# Refining a nanobody against a bacterial superfamily II DNA helicase

The target, a bacterial superfamily II DNA helicase: MSDGQVFVIDRVVTKPGSARRFVDSYLAEYAPGARERGMTLRDVLVSPPIWFDDEVNTITITWTLPSVQAWWEMTWQGRPDPGLGEWWSRISDLVVERSRSFAAAAHDVDDLCDV

The starting nanobody, numbered sequentially along its chain: QVQLVETGGGLVQPGGSLRLSCTASGFRVSIYPMNWVRQAPGKGLEWLSGIPPFLNLPYYADSVKGRFTISRDNAKNTLYLQMNSLQPDDTAVYFCAKESWNSQYEGDFLEGAIWGQGTQVTVSS

This is the structural model for those sequences.
Amino acid sequence: MSDGQVFVIDRVVTKPGSARRFVDSYLAEYAPGARERGMTLRDVLVSPPIWFDDEVNTITITWTLPSVQAWWEMTWQGRPDPGLGEWWSRISDLVVERSRSFAAAAHDVDDLCDV
Amino acid sequence: QVQLVETGGGLVQPGGSLRLSCTASGFRVSIYPMNWVRQAPGKGLEWLSGIPPFLNLPYYADSVKGRFTISRDNAKNTLYLQMNSLQPDDTAVYFCAKESWNSQYEGDFLEGAIWGQGTQVTVSS
């Protein structure tokens, strides 16, 4: 079974001038539930490292989980919750584009997935 | 080419059982999250059950927990849904779906998902 650390990575391009509001809302409104579902916040990075008024920022947020099983448990805890979809839909007013990635360290991949 | 084909639907009386099959080609069901969803007439999509890559750790929506069982046969590259105690409000088109590894958030598997054509289940006397 897989028991090595894995990562969930949000990459968010915010609308011009919206980056700080996005980060504040994410940390105040989304992050508490994410922690309860088993994710540990690792990084919140702002690129470029200035809050633009009139240009976009890219925000990269990295979470860790201890295993693929923990990732599955986190995912399914959220799946029946209509409030998660609603929050992501509402925050999209601040967002140009976003994606979420599930990842592992390259050196862990062979052992982690038994592939 | 990636393809999912659902079979096993049909007409069944209330209280009856059916087993749905979803045969995949072009990818291995063992290495993707796989799901069953349904769409009743005039309604939106309802997620029913899912099973993770690698692990036998299925999850169920409250509406079907205890009545439906998802399983996976990796050798046949096939996903199953055993449906027991069927009632008229289970009438729907049932789909299996290959979930993307990079879902947009917890609980949203629709982005990037690959779907079968579906199989009709009708529960009526």

All structures and binding changes described here were predicted by computation, not observed in experiments.

## CDR2 and the glutamates of CDR3

Round 1 combined P52Y, Y59N, E99Y and E106F. The predicted effect was to reduce binding relative to the starting design, which remained the reference, or best design so far. The binder's Glu106 had formed salt bridges with target Arg37 and Arg100 and a hydrogen bond with Tyr30. Phenylalanine, capable of neither, lay against target Trp88 and Arg98 in a shifted pose. E99Y also removed a salt bridge to target Arg79, so lost charge pairing plausibly contributed.

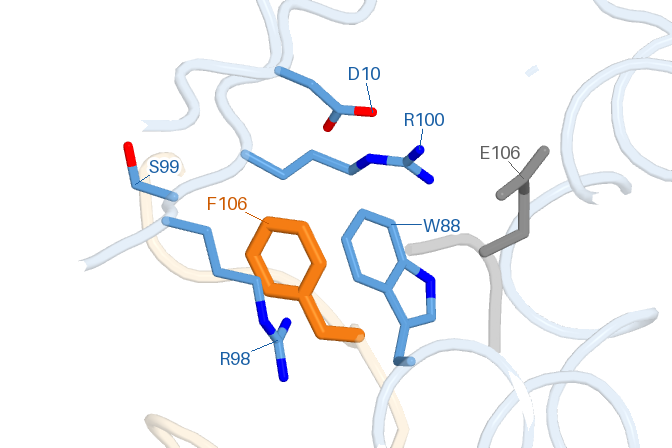
E106F near target Trp88, Arg98 and Arg100, with the old binder overlaid on the new pose, the old side chain gray, the new one orange and target residues blue. Throughout, dashed lines are the polar contacts of just the one model drawn; only those that persist from model to model count as bonds in the text.

Round 2 tried I51M, F54V, W101Q and E106F, which the model suggested likely diminished binding. The binder moved, and Phe106 found no lasting partner. In CDR2, the smaller Val54 lost phenylalanine's contacts with target Cys113 and Val115, while in CDR3, Gln101 gave up tryptophan's aromatic contact with target Phe102.

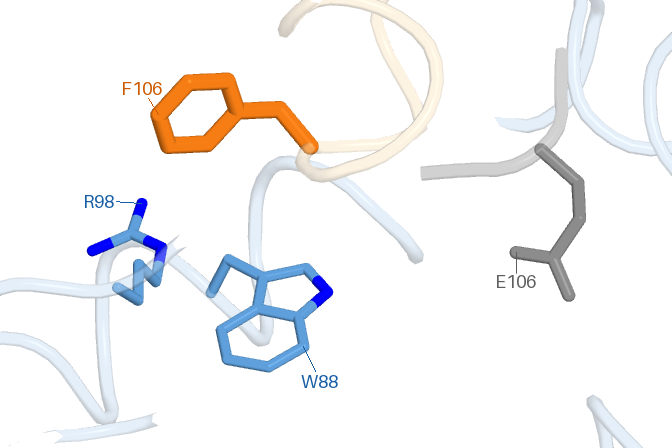
E106F near target Trp88 and Arg98, with the old binder overlaid on the new pose.

Round 3 paired I51F with P53L and gave a computed loss in affinity. Binder position 51 stayed peripheral. Pro53 had rested against target Trp71, whereas Leu53 made a backbone hydrogen bond to target Trp72. Proline restrains a backbone, so its removal may have loosened CDR2, although contacts in CDR3 changed too.

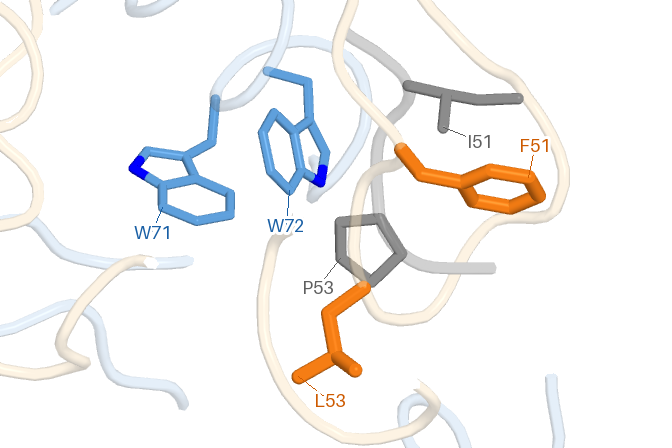
P53L and I51F beside target Trp71 and Trp72.

Round 4 introduced N35I, P52M and Y59V, whose modelled effect was to weaken binding. The binder's Met52 reached more of the target helix, from Gln69 to Trp76. However, Val59 lost tyrosine's contacts with target Trp72 and Glu73, and nonpolar Ile35 could not keep asparagine's hydrogen bond to target Arg79.

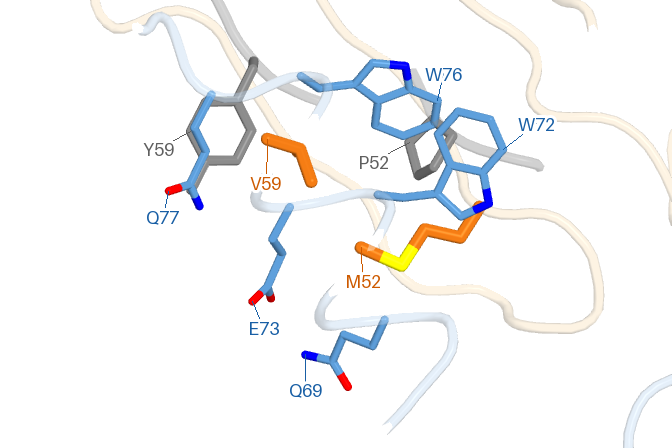
P52M and Y59V beside target Gln69, Trp72, Glu73 and Trp76.

Round 5 brought I51N, L57N, Y59W and E106R. According to the model, binding likely fell. The pose shifted, with binder Asn57 and Trp59 engaging target Trp76 but no longer Trp72. Arg106 held no stable contact, plausibly because its positive charge was ill suited to the target arginines that glutamate had paired with.

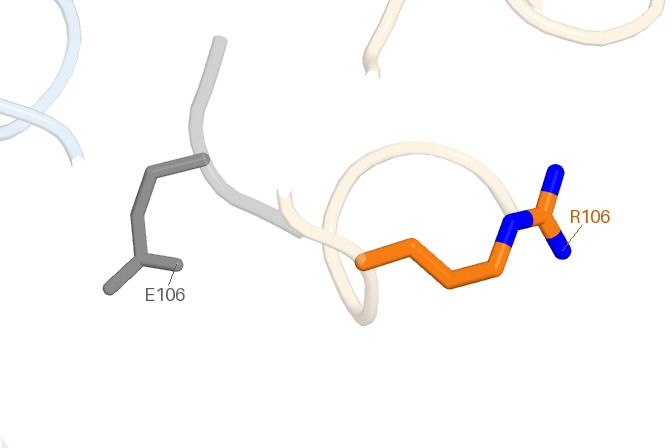
E106R, with the old binder overlaid on the new pose.

## The target strand at Arg100 and the helix at Trp76

Round 6 paired S103D with Y105F and gave a predicted gain in affinity. The binder's Ser103 had only grazed target Arg100, but Asp103 hydrogen-bonded to that residue's backbone through both its own backbone and its side chain. Phe105 left target Leu84 and Gly85 for Arg98, Ser99 and Arg100, while keeping Trp88. Together they seemed to seat CDR3 more closely along the target strand, and this variant became the reference.

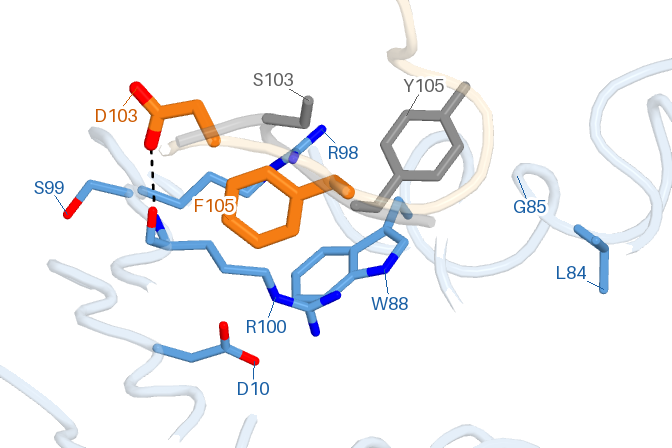
Y105F and S103D beside target Trp88, Arg98, Ser99 and Arg100.

Round 7 tested G50D and F105L, which did essentially nothing to predicted binding. In a shifted pose, binder Asp50 gained a salt bridge to target Arg79 and a hydrogen bond to Trp76, while Leu105 lost most of the aromatic ring's packing. Gains and losses may have cancelled, and neither substitution was kept.

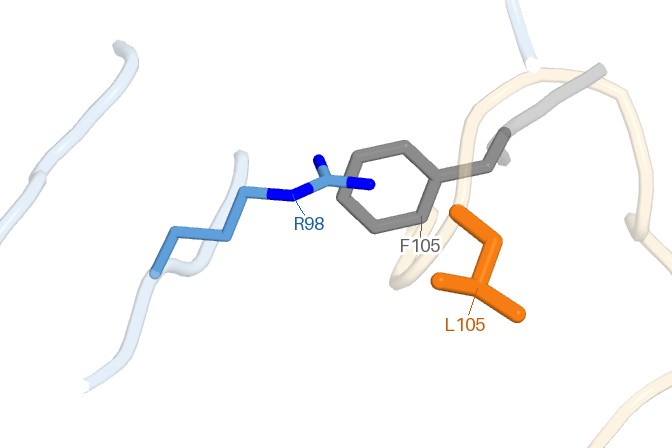
F105L near target Arg98, with the old binder overlaid on the new pose.

Round 8 combined Y59V, D103Y and F109D, which the model indicated likely diminished binding greatly. The binder's Val59 again lost target Trp72 and Glu73, and Tyr103 lost the hydrogen bonds to target Arg100. Phe109 had leaned on target Arg79, yet Asp109 made no lasting contact, showing that an opposite charge nearby does not guarantee a salt bridge.

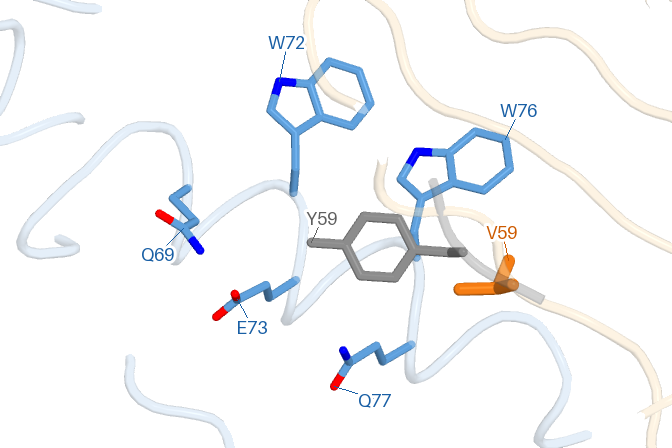
Y59V beside target Trp72, Glu73 and Trp76.

Round 9, with F105G and F109Y, produced a computed loss in affinity. The binder's Tyr109 preserved the contact with target Arg79, but Gly105 had no side chain to lay against target Trp88 and the neighboring strand. The missing ring, perhaps with added loop flexibility, was the likelier cause.

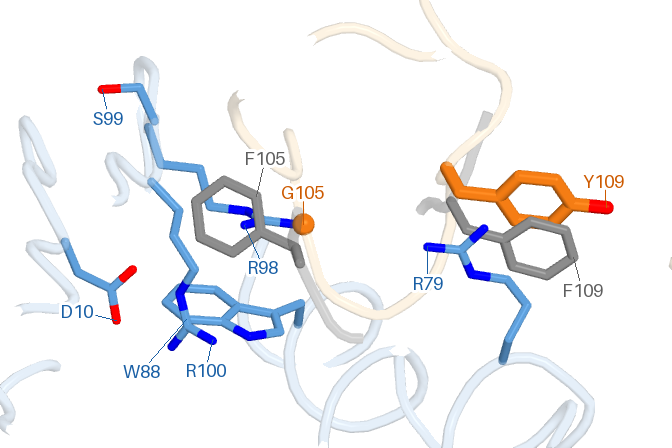
F105G and F109Y with target Arg79, Trp88, Arg98 and Arg100.

Round 10 introduced R28T and N102V, and the expected effect was to reduce binding. Binder position 28 had no persistent contact in either form. Asn102 had touched target Ser101 and hydrogen-bonded to the backbone of target Phe102. Valine's side chain cannot make that bond, which probably contributed.

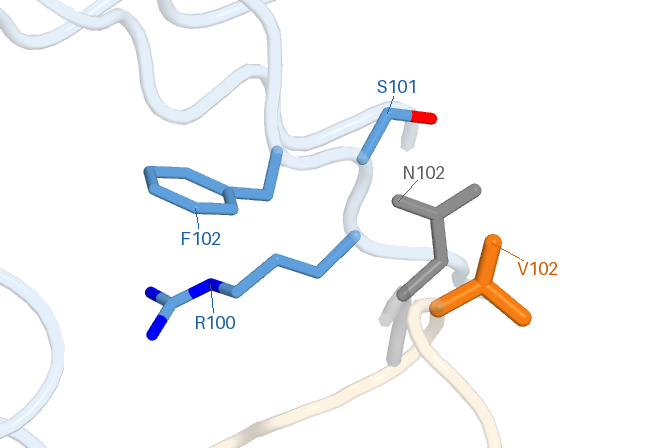
N102V beside target Arg100, Ser101 and Phe102.

Round 11 tried D103Y, Q104L and F109E. By the model's account, they likely weakened binding. The binder's Tyr103 and Glu109 both found target Arg98, through a hydrogen bond and a salt bridge respectively. In exchange, position 103 lost its bonds to the target backbone, and positions 104 and 109 let go of target Arg79.

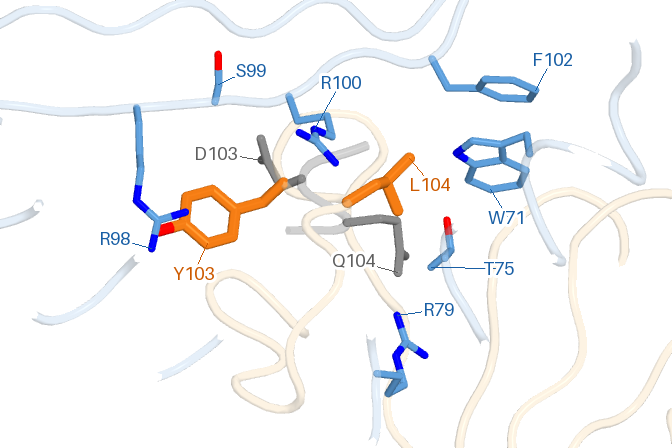
Q104L and D103Y with target Trp71, Arg79, Arg98 and Arg100.

Round 12 paired G50E with Y59G and gave a predicted drop in affinity. The binder's Glu50 formed a salt bridge with target Arg79, but Gly59 lost tyrosine's broad contact with target Trp72, Glu73 and Trp76, including a hydrogen bond to the Glu73 backbone. The new charge pair apparently could not compensate.

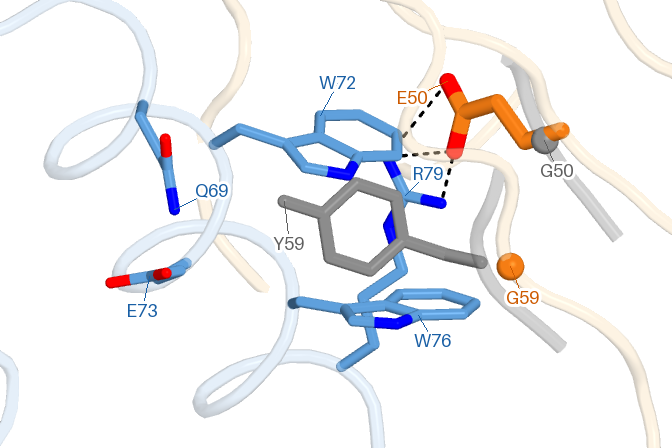
Y59G and G50E beside target Trp72, Glu73, Trp76 and Arg79.

## The target tryptophans and the rim of the interface

Round 13 combined I31H, N56D and Q104L, whose predicted effect was to improve binding. The binder's Leu104 gave up glutamine's hydrogen bond to target Arg79 but nestled against Trp71, Trp72 and Thr75, keeping its backbone bond to target Arg100. His31 and Asp56 made no sustained contact. Better hydrophobic packing was a plausible explanation, though Q104L was never tested alone and had also appeared in round 11. All three entered the reference.

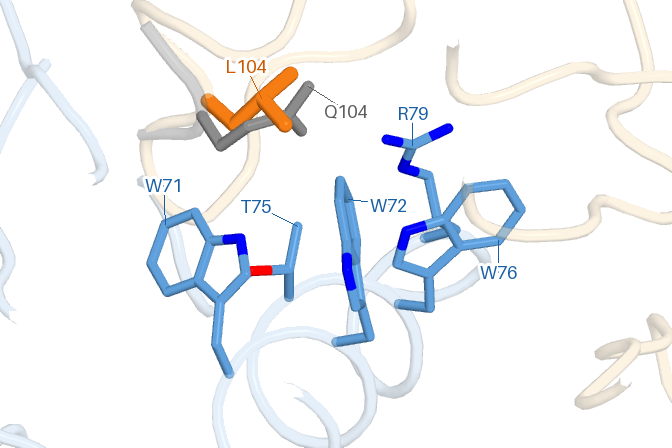
Q104L beside target Trp71, Trp72, Thr75 and Arg79.

Round 14 tested L55S, W101Y, D108L and L110F, which the model suggested likely reduced binding. The binder's Tyr101 kept target Phe102 and traded Trp72 for Trp71, while Leu108 gained target Gly85 and Trp88. Positions 55 and 110 lost only marginal contacts, so the interface offered no clear explanation.

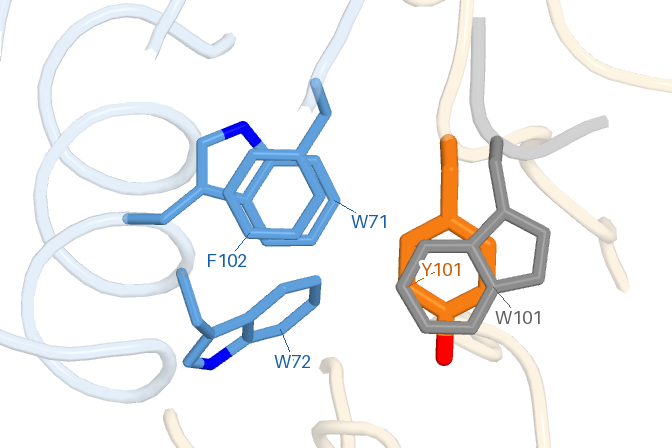
W101Y beside target Trp71, Trp72 and Phe102.

Round 15 paired G107D with F109W and gave a large computed loss in affinity. The binder's Asp107 gained a salt bridge to target Arg98, and Trp109 lay against target Arg79. Nearby, however, Leu104 lost its backbone bond to target Arg100, and Glu106 lost packing with target Arg37. The larger residues may have strained CDR3, but the contacts hardly explained so steep a decline.

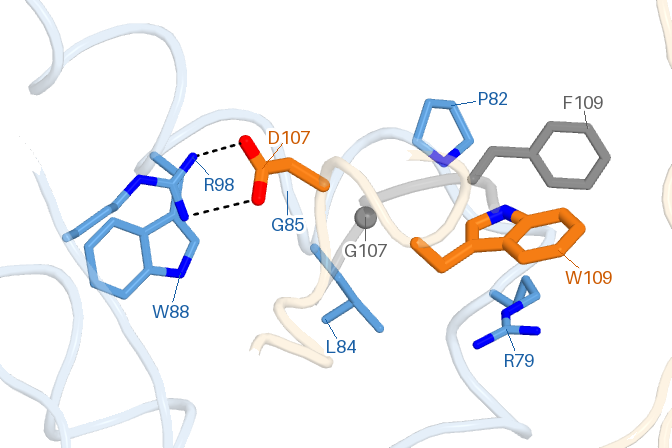
G107D and F109W with target Arg79, Gly85, Trp88 and Arg98.

Round 16 introduced N102Q and F105Y, whose modelled effect was to lower binding. The binder's longer Gln102 moved its hydrogen bond from the backbone of target Phe102 to that of Arg100. Tyr105 hydrogen-bonded to target Arg98 but lost Ser99, and Glu106 lost a hydrogen bond to target Trp88. Even conservative substitutions seemed to disturb this loop's fit.

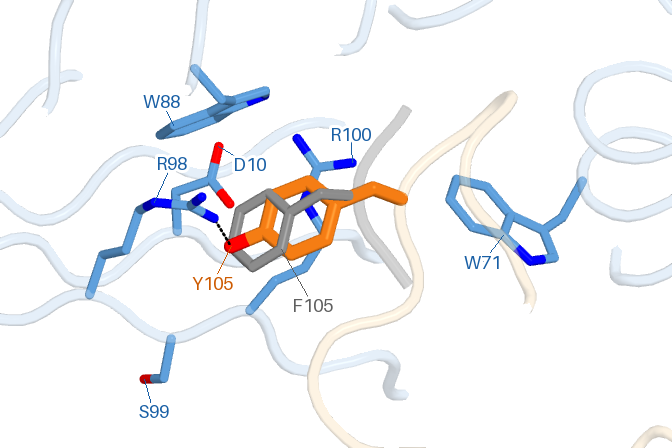
F105Y beside target Trp88, Arg98, Ser99 and Arg100.

## CDR2 and CDR3 across the site

Round 17 combined P52A, G107D, F109W and A113L. According to the model, they likely enhanced binding, and all four joined the reference. The binder's Asp107 again paired with target Arg98, while Trp109 now reached target Trp76 as well as Arg79. The pose shifted, costing binder Asn35 and Trp47 their contacts with Arg79 but giving CDR2 new ones with target Val68, Trp71 and Trp72.

Only P52A and A113L distinguished this variant from round 15, so one or both reversed the outcome. The binder's Ala52 still touched target Trp72 and Leu113 had no stable partner, so the effect was probably indirect, perhaps through a more pliable CDR2.

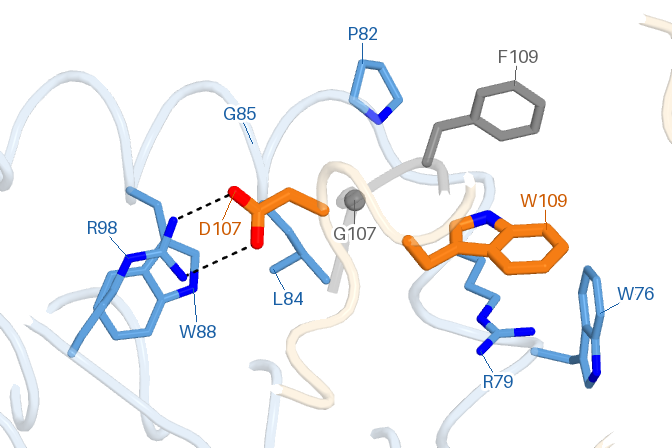
G107D and F109W with target Trp76, Arg79, Trp88 and Arg98.

Round 18, with L55I, L104G and W109F, gave a predicted loss in affinity. The binder's Ile55 retained target Val68 and Gln69. Leu104 had come to lie along target Arg100, Ser101 and Phe102, and glycine lost both that packing and the backbone hydrogen bond. The smaller Phe109 no longer reached target Trp76.

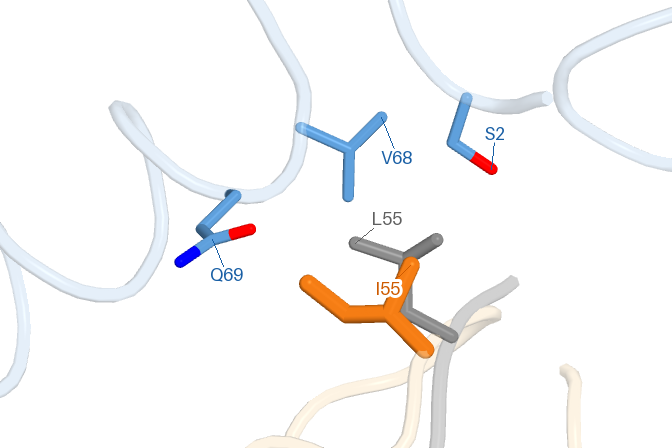
L55I beside target Val68 and Gln69.

Round 19 tried E99W, E106F and D107M, and the computed effect was to reduce binding sharply. Each substitution removed a binder acid, breaking the salt bridges to target Arg79, Arg37, Arg100 and Arg98. Phe106 and Met107 still touched the target, but their nonpolar contacts apparently could not replace charge pairing.

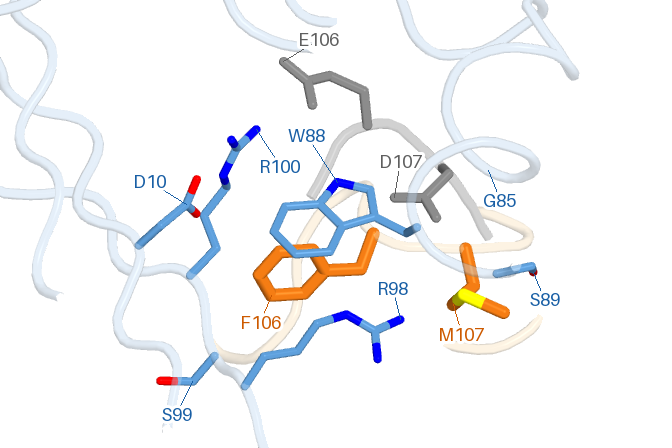
E106F and D107M near target Trp88, Arg98 and Arg100, with the old binder overlaid on the new pose.

## The whole interface

The best design came from round 17 and carried I31H, P52A, N56D, S103D, Q104L, Y105F, G107D, F109W and A113L. It was predicted to bind far better than the start, with a confidently modelled interface.

Its sequence: QVQLVETGGGLVQPGGSLRLSCTASGFRVSHYPMNWVRQAPGKGLEWLSGIAPFLDLPYYADSVKGRFTISRDNAKNTLYLQMNSLQPDDTAVYFCAKESWNDLFEDDWLEGLIWGQGTQVTVSS

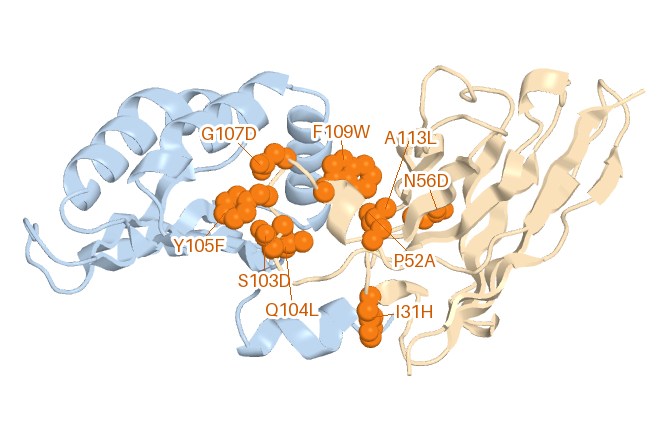
The final complex, with the target pale blue, the binder pale orange and side chains that differ from the start as orange spheres.

The predictions favored acidic binder residues facing the target's arginines: Glu99 for Arg79, Glu106 for Arg37 and Arg100, and Asp107 for Arg98. Along the target strand, they favored backbone hydrogen bonding at Arg100, flanked by the binder's hydrophobic Trp101, Leu104 and Phe105. Against the target helix bearing Trp71, Trp72 and Trp76, they favored rings, notably binder Pro53, Tyr59 and Trp109, with Phe54 extending to target Leu112 and Cys113.

They disfavored replacing the binder's Glu99 or Glu106, shrinking Tyr59, putting glycine at 104 or 105, and placing an acid at 109. Because substitutions came in groups, these preferences remained inferences that depended on context: Asp107 and Trp109 were favored only when Ala52 and Leu113 came with them.